Interviewer: The target is a CheW-like domain-containing protein from Chromatiales.

Target sequence: MGMEQTPVVLTRWVTFTVADEVYALNVLDVQEVLRAAEITPIPGAHPAIRGIINLRGNVVTILDARVFFSLPEKPFDDDSRIMVVELRTGEVAGIVVDSVAEVITLDEDDVNDAKRTSNDEGSEHILGVVPQSSDKGNDKLIILVDLKGLSDLSTK

Starting minibinder: SEAALERMSPEELEREMDRLDARLNRMFERMRRRGGSSEEDRREMAEALRHLRAVYRRYQRLYAAAQ

Computed backbone of the complex, before any changes:
Amino acid sequence: MGMEQTPVVLTRWVTFTVADEVYALNVLDVQEVLRAAEITPIPGAHPAIRGIINLRGNVVTILDARVFFSLPEKPFDDDSRIMVVELRTGEVAGIVVDSVAEVITLDEDDVNDAKRTSNDEGSEHILGVVPQSSDKGNDKLIILVDLKGLSDLSTK
Amino acid sequence: SEAALERMSPEELEREMDRLDARLNRMFERMRRRGGSSEEDRREMAEALRHLRAVYRRYQRLYAAAQ
């Protein structure tokens, strides 16, 4: 019949890659995925700001994931994607990534454990790291991120 | 619909999320393999994401209320 159990609470994440590393955003924060578009640069903007695009009549700021993850820069190409995400202020921004891979399911307890083992002293966008659910051997890690705080870039 | 979501059990919500995950993953795979994407493909992906967010929000509210 049923099992005596504590409920397993599942979470949903969209994975993406930057520089061959796998990251994930909570699916609640992801509104759509676009192919990389022609981005209009903003002179003098913060280094993480690649520019803006016109998305259905709205100006959307485009951020470069490589810069705020402290990764080497790479020119955008046809394989690049823009993840449209909702920030803490309710505004929308685009994040340029190398690819968008899949929606995955993570046990909330595993996510919480990863958050507890993460240091707070410098990880402003990193929530934690979980092992990729897969086959044998040395599995790749998934870096869980929270980008809602990126709205602070506009406070300067 | 929102009324239908409010009537779903946690098990039904999980099954619906699994279906939407699979659908989105097929769409992501097609996006990686094809050179271009149509506006129709983009709209379908955005709608599937919107549905998944709605189902997932309902799922989370059920577990938040149980605490």
């Amino acid at each position: 019949m049923g099992m005596e159990q504590t409920p397993v609470v599942l979470t949903r994440w969209v994975t993406f890659t930057v520089a061959d590393e796998v990251y994930a955003l909570n699916v609640l924060d992801v509104q759509e995925v676009l192919r990389a578009a022609e981005i209009t640069p903003i002179p003098g903007a913060h280094p993480a700001i690649r520019g803006i695009i016109n998305l259905r009549g709205n100006v959307v700021t485009i951020l470069d994931a490589r810069v705020f993850f402290s990764l080497p820069e790479k020119p955008f190409d046809d394989d690049s994607r823009i993840m449209v995400v909702e920030l803490r202020t309710g505004e929308v921004a685009g994040i340029v990534v190398d690819s968008v891979a899949e929606v995955i399911t993570l046990d909330e307890d595993d996510v919480n454990d990863a958050k507890r083992t993460s240091n707070d002293e410098g990880s402003e966008h990193i929530l934690g790291v979980v092992p990729q659910s897969s086959d044998k051997g040395n599995d790749k890690l998934i870096i869980l991120v929270d980008l809602k705080g990126l709205s602070d870039l506009s406070t300067k | 619909s929102e009324a239908a979501l409010e009537r779903m059990s946690p098990e039904e919500l999980e099954r619906e999320m699994d279906r939407l995950d699979a659908r989105l993953n097929r769409m992501f795979e097609r996006m990686r393999r094809r050179g271009g994407s149509s506006e129709e493909d983009r709209r379908e992906m955005a709608e599937a994401l919107r549905h998944l967010r709605a189902v997932y929000r309902r799922y989370q509210r059920l577990y938040a209320a149980a605490q």

Designer: All structures and binding outcomes here are computed, and none has been measured.

Interviewer: Does Phe28Met/Arg42Leu/Leu52Asp/Arg57Asn weaken the interaction with the target?

Designer: Yes, it is predicted to weaken greatly, with no reliable bound structure. In the starting binder, Phe28 covers the target's Val14, Val33 and Val100, Arg42 pairs with Glu32, and Leu52 and Arg57 touch Val27 and Leu28. Putting a charged aspartate against valine may be costly, but no mutation is tested alone.

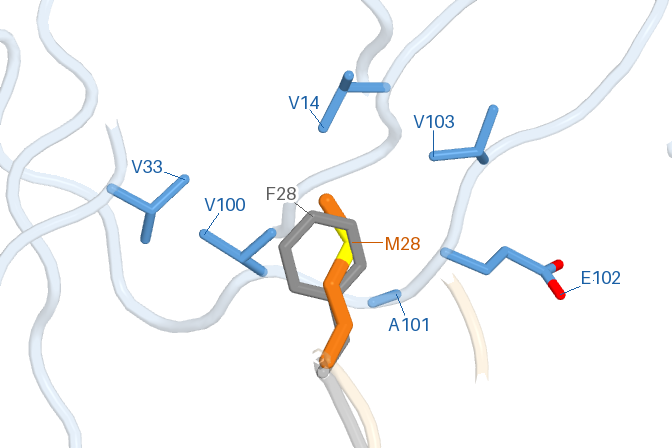
Phe28Met near target Val14, Val33 and Val100, with the old side chain gray, the new orange and target residues blue. Here and below, any dashes link polar atoms that lie close in one sampled model; the text follows the consensus of the predictions, so the two can differ.

Interviewer: Suppose Asp21Leu/Phe28Val/Arg32Val/Tyr56Phe were present. Would the binder be poorer?

Designer: Yes, far poorer in the prediction, and its placement is uncertain. The new side chains cannot reproduce Asp21's salt bridge to target Arg12, Arg32's hydrogen bonds to the Val100 and Ala101 backbone, or Tyr56's to the Arg12 backbone. Those losses may add up.

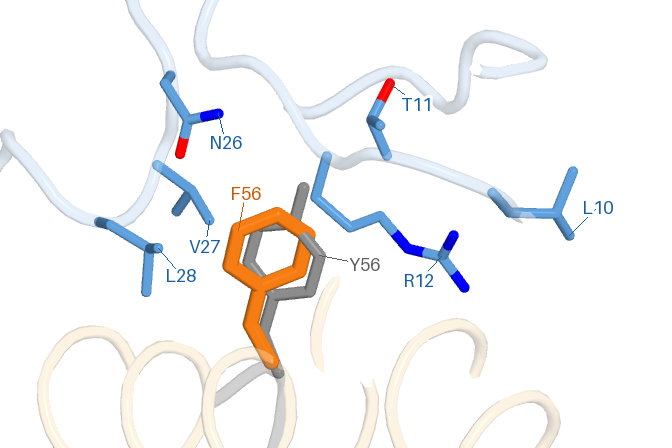
Tyr56Phe, overlaid on the earlier pose, near target Arg12, Val27 and Leu28.

Interviewer: Should I expect Arg42Glu/Gln60Leu to boost binding?

Designer: Yes, a boost is predicted, and this becomes the working design. Arg42 pairs with target Glu32 but also lies near the target's positive Arg56. Glutamate gives up that pairing, keeps contact with Leu34 and hydrogen-bonds to the Arg35 backbone, so it plausibly suits this arginine-bearing patch better. Leu60 only grazes target Val9 and Leu28, though it may contribute.

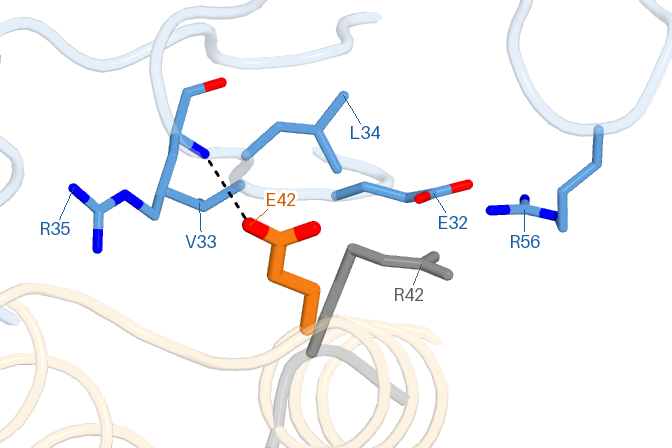
Arg42Glu among target Glu32, Leu34, Arg35 and Arg56.

Interviewer: Does Asp21Asn/Ser37Asn make it a better binder?

Designer: No, it is predicted to be no different, so neither mutation is kept. Asn21 replaces the salt bridge with hydrogen bonds to target Arg12 and Thr105. Asn37 bonds to target Arg81, while the binder's Met31 loses its backbone bond there. These exchanges may cancel.

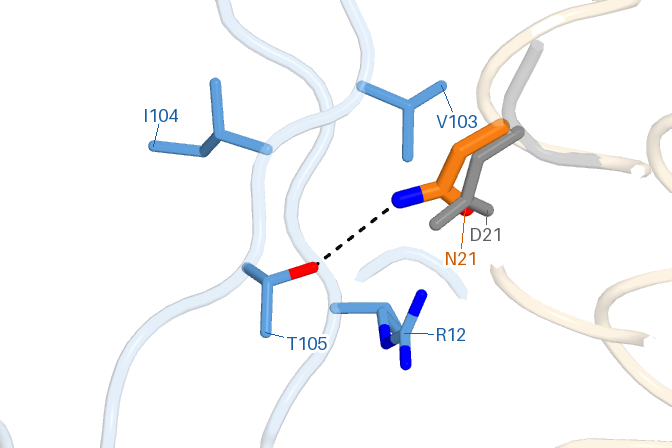
Asp21Asn beside target Arg12, Val103 and Thr105.

Interviewer: Relative to the working design, is Ala46Ile/Leu52Gln tighter or looser?

Designer: Looser, by prediction. Ile46 still meets target Glu32 and Gln52 still meets Val27, but the binder's Glu42 loses Leu34 and Arg35, and its Arg53 loses Val27. Extra bulk at 46 or polarity at 52 may shift the helix.

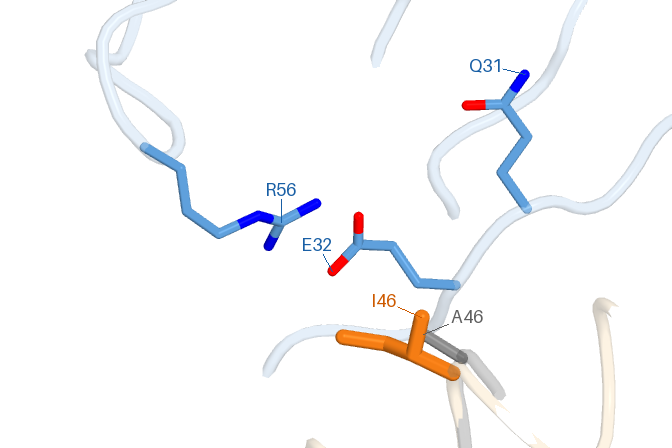
Ala46Ile near target Gln31, Glu32 and Arg56.

Interviewer: Where does Asp18Met/Leu49Arg/Tyr56Lys/Leu60Gln belong: stronger, weaker or no change?

Designer: Much weaker, the prediction says, with no dependable complex. Asp18's salt bridge to target Arg12 is removed, and positive charges replace Leu49, against target Val30, and Tyr56, against Val27 and Leu28. Lysine near Arg12 could also be repelled.

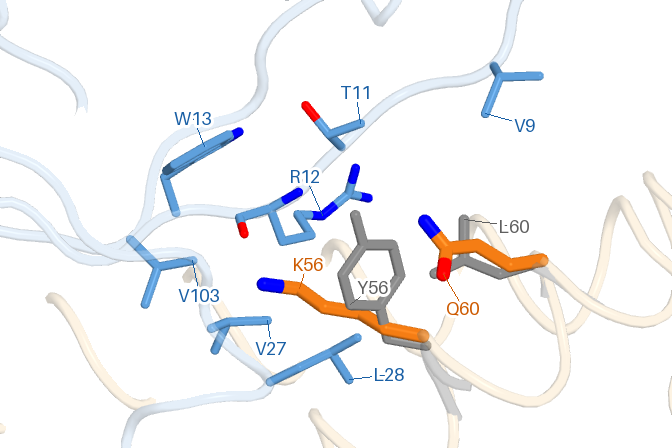
Tyr56Lys/Leu60Gln, overlaid on the earlier pose, near target Val9, Arg12 and Leu28.

Interviewer: Does Asp21Ser/Leu49Phe weaken the interaction?

Designer: No, predicted binding is essentially unaffected, and the working design stands. Ser21 drops the salt bridge to target Arg12 but stays against Val103. Phe49 reaches beyond leucine's partners to target Val14, Gln31 and Val33, while the binder's Phe28 and Arg32 lose contact with Ala101. The ring seems to fit without a net gain.

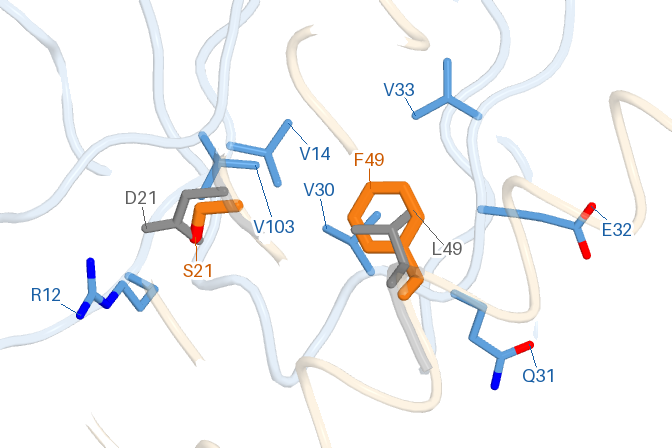
Asp21Ser/Leu49Phe with target Arg12, Val14, Val30, Val33 and Val103.

Interviewer: With Met17Glu/Leu24Phe/Met31Glu/Leu49Tyr, would the binder be poorer?

Designer: Yes, much poorer as modelled, and no trustworthy pose emerges. Met17 and Met31 lie against target Arg12 and Arg81, so glutamates might look attractive, but Met31 also covers nonpolar Val33. Larger rings at 24 and 49 could crowd the target's Val103 and Val30. The cause stays unresolved.

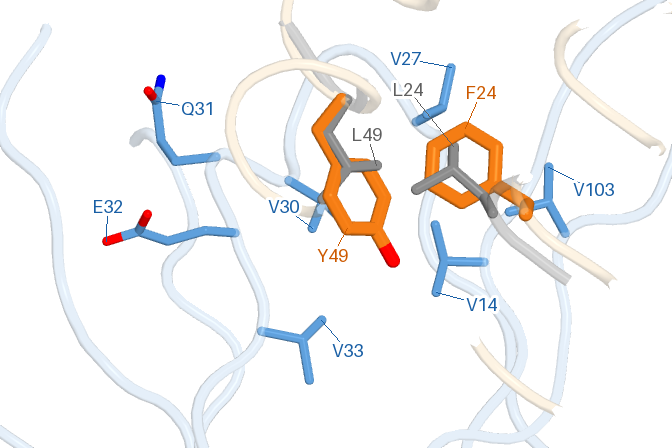
Leu24Phe/Leu49Tyr near target Val14, Val30, Val33 and Val103.

Interviewer: Should I expect a boost from Phe28Tyr/Tyr56Lys?

Designer: No, expect a steep decline, with no convincing docked structure. Tyr28 brings a hydroxyl toward the target's Val33 and Val100, where it may lack a partner. Lys56 again replaces a ring with positive charge beside target Arg12. Either could be responsible.

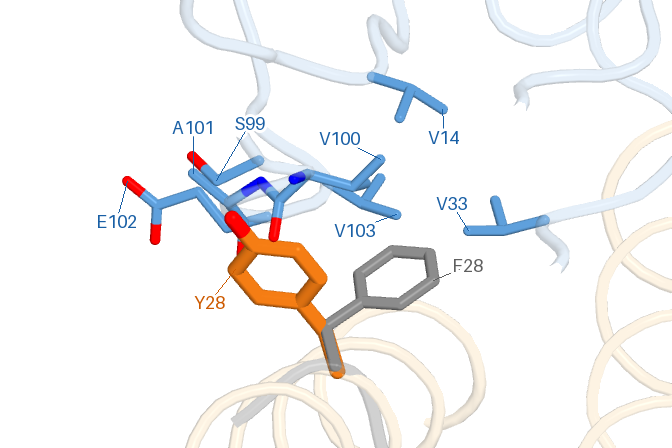
Phe28Tyr, overlaid on the earlier pose, near target Val33, Val100 and Glu102.

Interviewer: Does Leu24Ala/Gly35Ala/Ala46Gly/Leu60Phe improve the binder?

Designer: No, it is predicted to be far worse. Ala24 nearly loses target Val103, Gly46 loses Glu32, and Ala35 leaves Arg35. Phe60 does settle against target Val9, but that apparently cannot offset the thinner packing elsewhere. Glycine also tends to destabilize helices.

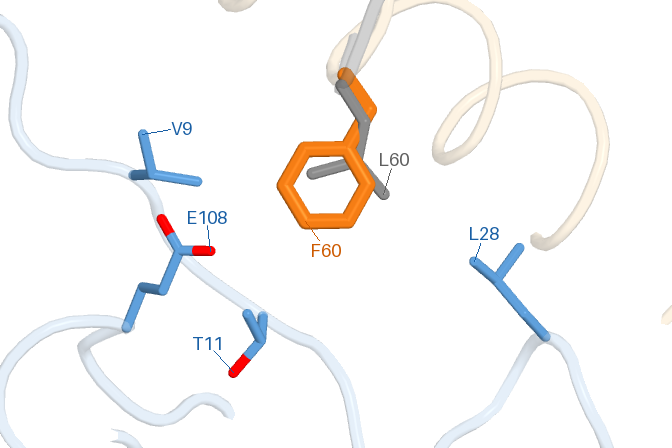
Leu60Phe near target Val9, Thr11 and Leu28.

Interviewer: Is Leu52Val/Arg53Met tighter or looser than the working design?

Designer: Much looser, as computed. Val52 still touches target Val27. Arg53, however, lies along Val27, Leu28 and Gln31 and hydrogen-bonds to the Val30 backbone, whereas methionine retains only Leu28. The binder's Phe28 and Met31 also lose target Val33. I suspect the arginine anchors this helix, though Val52 may share the blame.

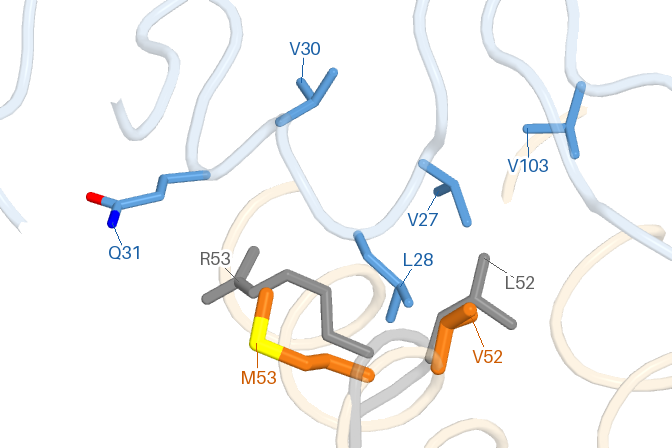
Leu52Val/Arg53Met beside target Val27, Leu28, Val30 and Gln31.

Interviewer: How would you sort Asp21Ala/Phe28Leu: stronger, weaker or unchanged?

Designer: Unchanged in the prediction, and not carried forward. Ala21 keeps target Val103 without bonding to Arg12, further suggesting that this salt bridge is dispensable. Leu28 holds on to target Val100 and Glu102 while releasing Val33 and Ala101, so a ring seems optional there.

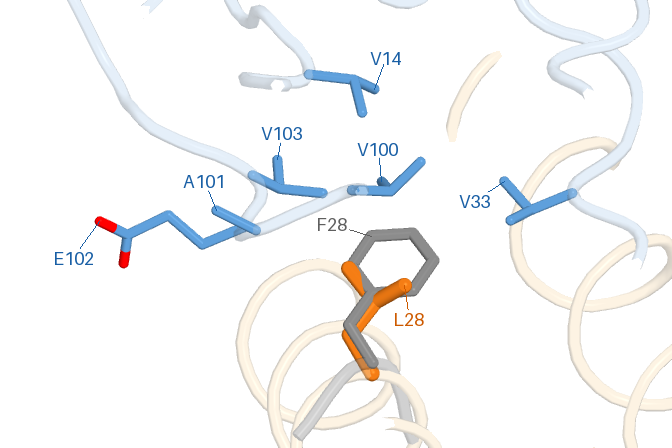
Phe28Leu near target Val33, Val100, Ala101 and Glu102.

Interviewer: Does Met17Val/Asp18Leu/Arg53Gly/Tyr56Asn weaken the interaction?

Designer: Yes, the computed weakening is large. Val17 still touches target Arg12, but Leu18 cannot form the salt bridge. Gly53 and Asn56 merely brush the target around Leu28, and the bonds to the Val30 and Arg12 backbone disappear. Both are probably too short.

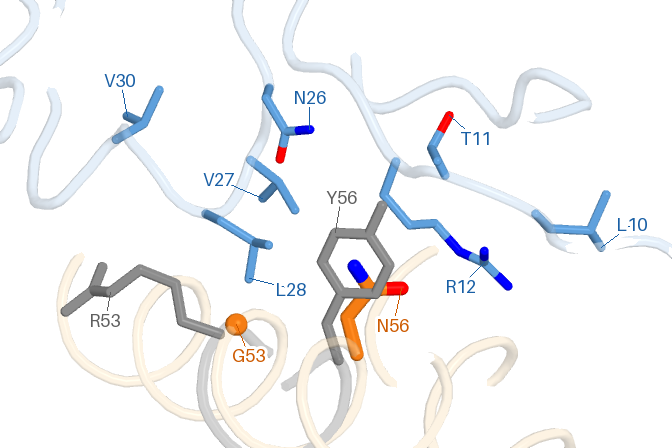
Arg53Gly/Tyr56Asn near target Arg12, Val27, Leu28 and Val30.

Interviewer: Suppose we have Glu6Leu/Asp21Ser/Glu39Asp/Tyr56Gln. Is the binder poorer?

Designer: No, it is predicted to be better, and becomes the working design. Gln56 preserves tyrosine's contacts with target Thr11, Arg12, Val27 and Leu28, including the Arg12 backbone bond, and adds a hydrogen bond to Asn26. Asp39 gains a salt bridge to target Arg35, which Glu39 did not steadily reach. Ser21 stays on Val103, and Leu6 has no stable contact. Gln56 and Asp39 are the likeliest contributors, but neither is isolated.

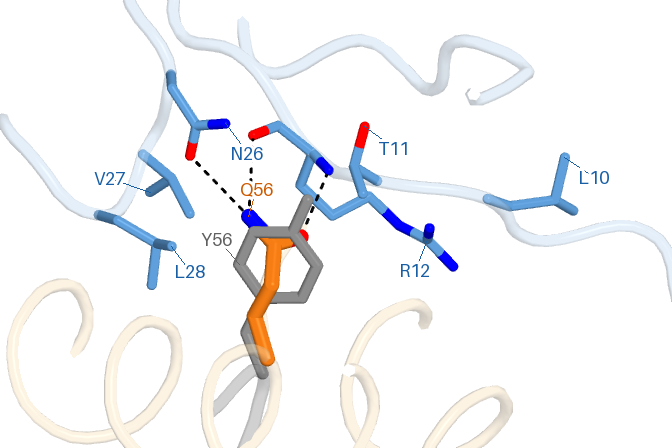
Tyr56Gln among target Thr11, Arg12, Asn26, Val27 and Leu28.

Interviewer: Should Asp18Gln/Gly36Ala/Ser38Glu/Glu42Val boost binding?

Designer: No, expect a decline. Gln18 gives up the salt bridge to target Arg12, and Ala36 makes no lasting contact. Glu38 pairs with target Arg35, but the binder's Ser37, Asp39 and position 42 all lose their bonds to it. The new pairing apparently cannot replace that network.

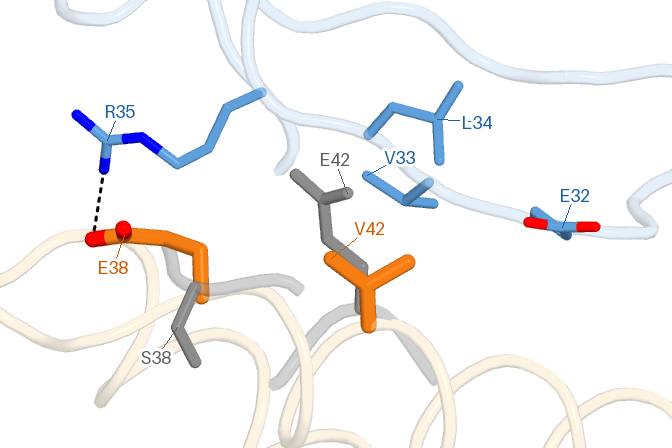
Ser38Glu/Glu42Val near target Glu32, Leu34 and Arg35.

Interviewer: Does Phe28Leu/Tyr59Phe make a better binder?

Designer: No, the prediction is about the same, so the working design stays. Leu28 again keeps target Val100 and Glu102, and the binder's Met45 picks up the vacated Val33. Phe59 remains against target Val9 without tyrosine's hydrogen bond to the Leu10 backbone, suggesting that this hydroxyl is expendable.

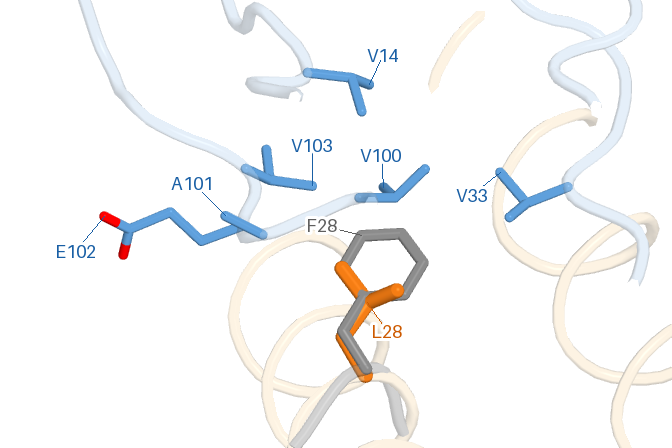
Phe28Leu beside target Val33, Val100 and Glu102.

Interviewer: Is Ser21Pro/Glu42Asn/Ala46Phe/Leu60Ala tighter or looser?

Designer: Far looser, by prediction. Asn42 keeps target Leu34 but loses its bonds to Arg35, and the binder's Asp39 loses its salt bridge too. Ala60 no longer reaches target Thr11. Phe46 adds contact with target Arg56, yet its bulk may displace the helix, and proline at 21 may distort the neighbouring one.

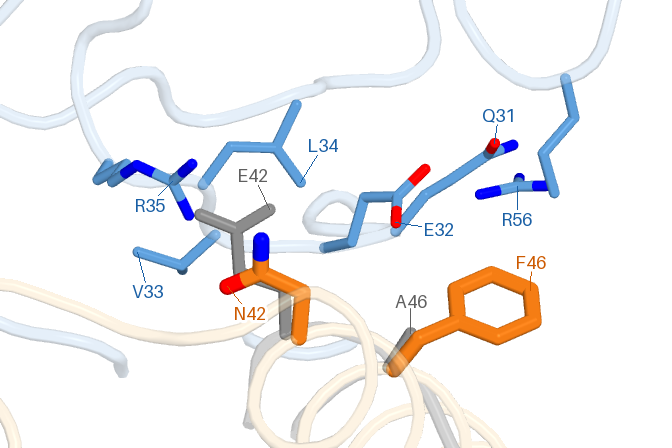
Glu42Asn/Ala46Phe near target Glu32, Leu34, Arg35 and Arg56.

Interviewer: Which design is best overall?

Designer: The one combining Arg42Glu/Gln60Leu with Glu6Leu/Asp21Ser/Glu39Asp/Tyr56Gln. It is predicted to bind better than the start, with a confidently modelled interface.

Final sequence: SEAALLRMSPEELEREMDRLSARLNRMFERMRRRGGSSDEDEREMAEALRHLRAVQRRYLRLYAAAQ

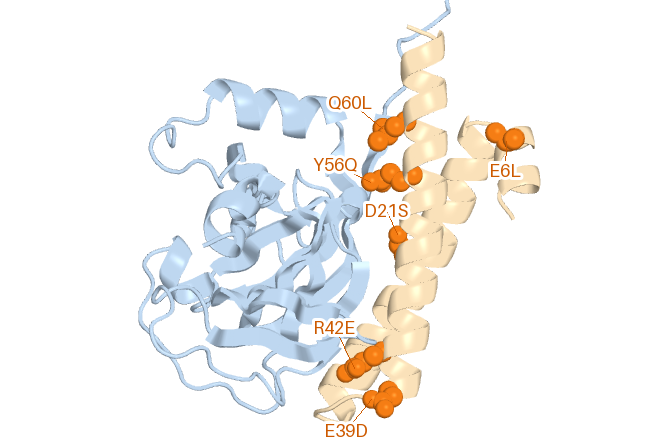
The final complex, with the target pale blue, the binder pale orange and side chains differing from the start as orange spheres.

Interviewer: What does this target want from a binder?

Designer: The predictions favor two helices that cover its exposed nonpolar residues and hydrogen-bond to its backbone. On one, they favor leucine at 24 against target Val103, phenylalanine or leucine at 28 against Val100, and Arg32 reaching the backbone at Val100 and Ala101. On the other, they favor leucine or phenylalanine at 49, leucine at 52, Arg53 bonding to target Val30, and glutamine or tyrosine at 56, long enough to bond to the Arg12 backbone.

Acidic side chains are favored at 18, facing target Arg12, and at 39 and 42, facing Arg35. Position 21 tolerates serine, alanine or asparagine, and 59 accepts either tyrosine or phenylalanine.

The predictions argue against lysine at 56, shortening 24 or 53, replacing alanine at 46, polar side chains at 52, and proline within a helix. Since mutations always come in groups here, each of these preferences is an inference.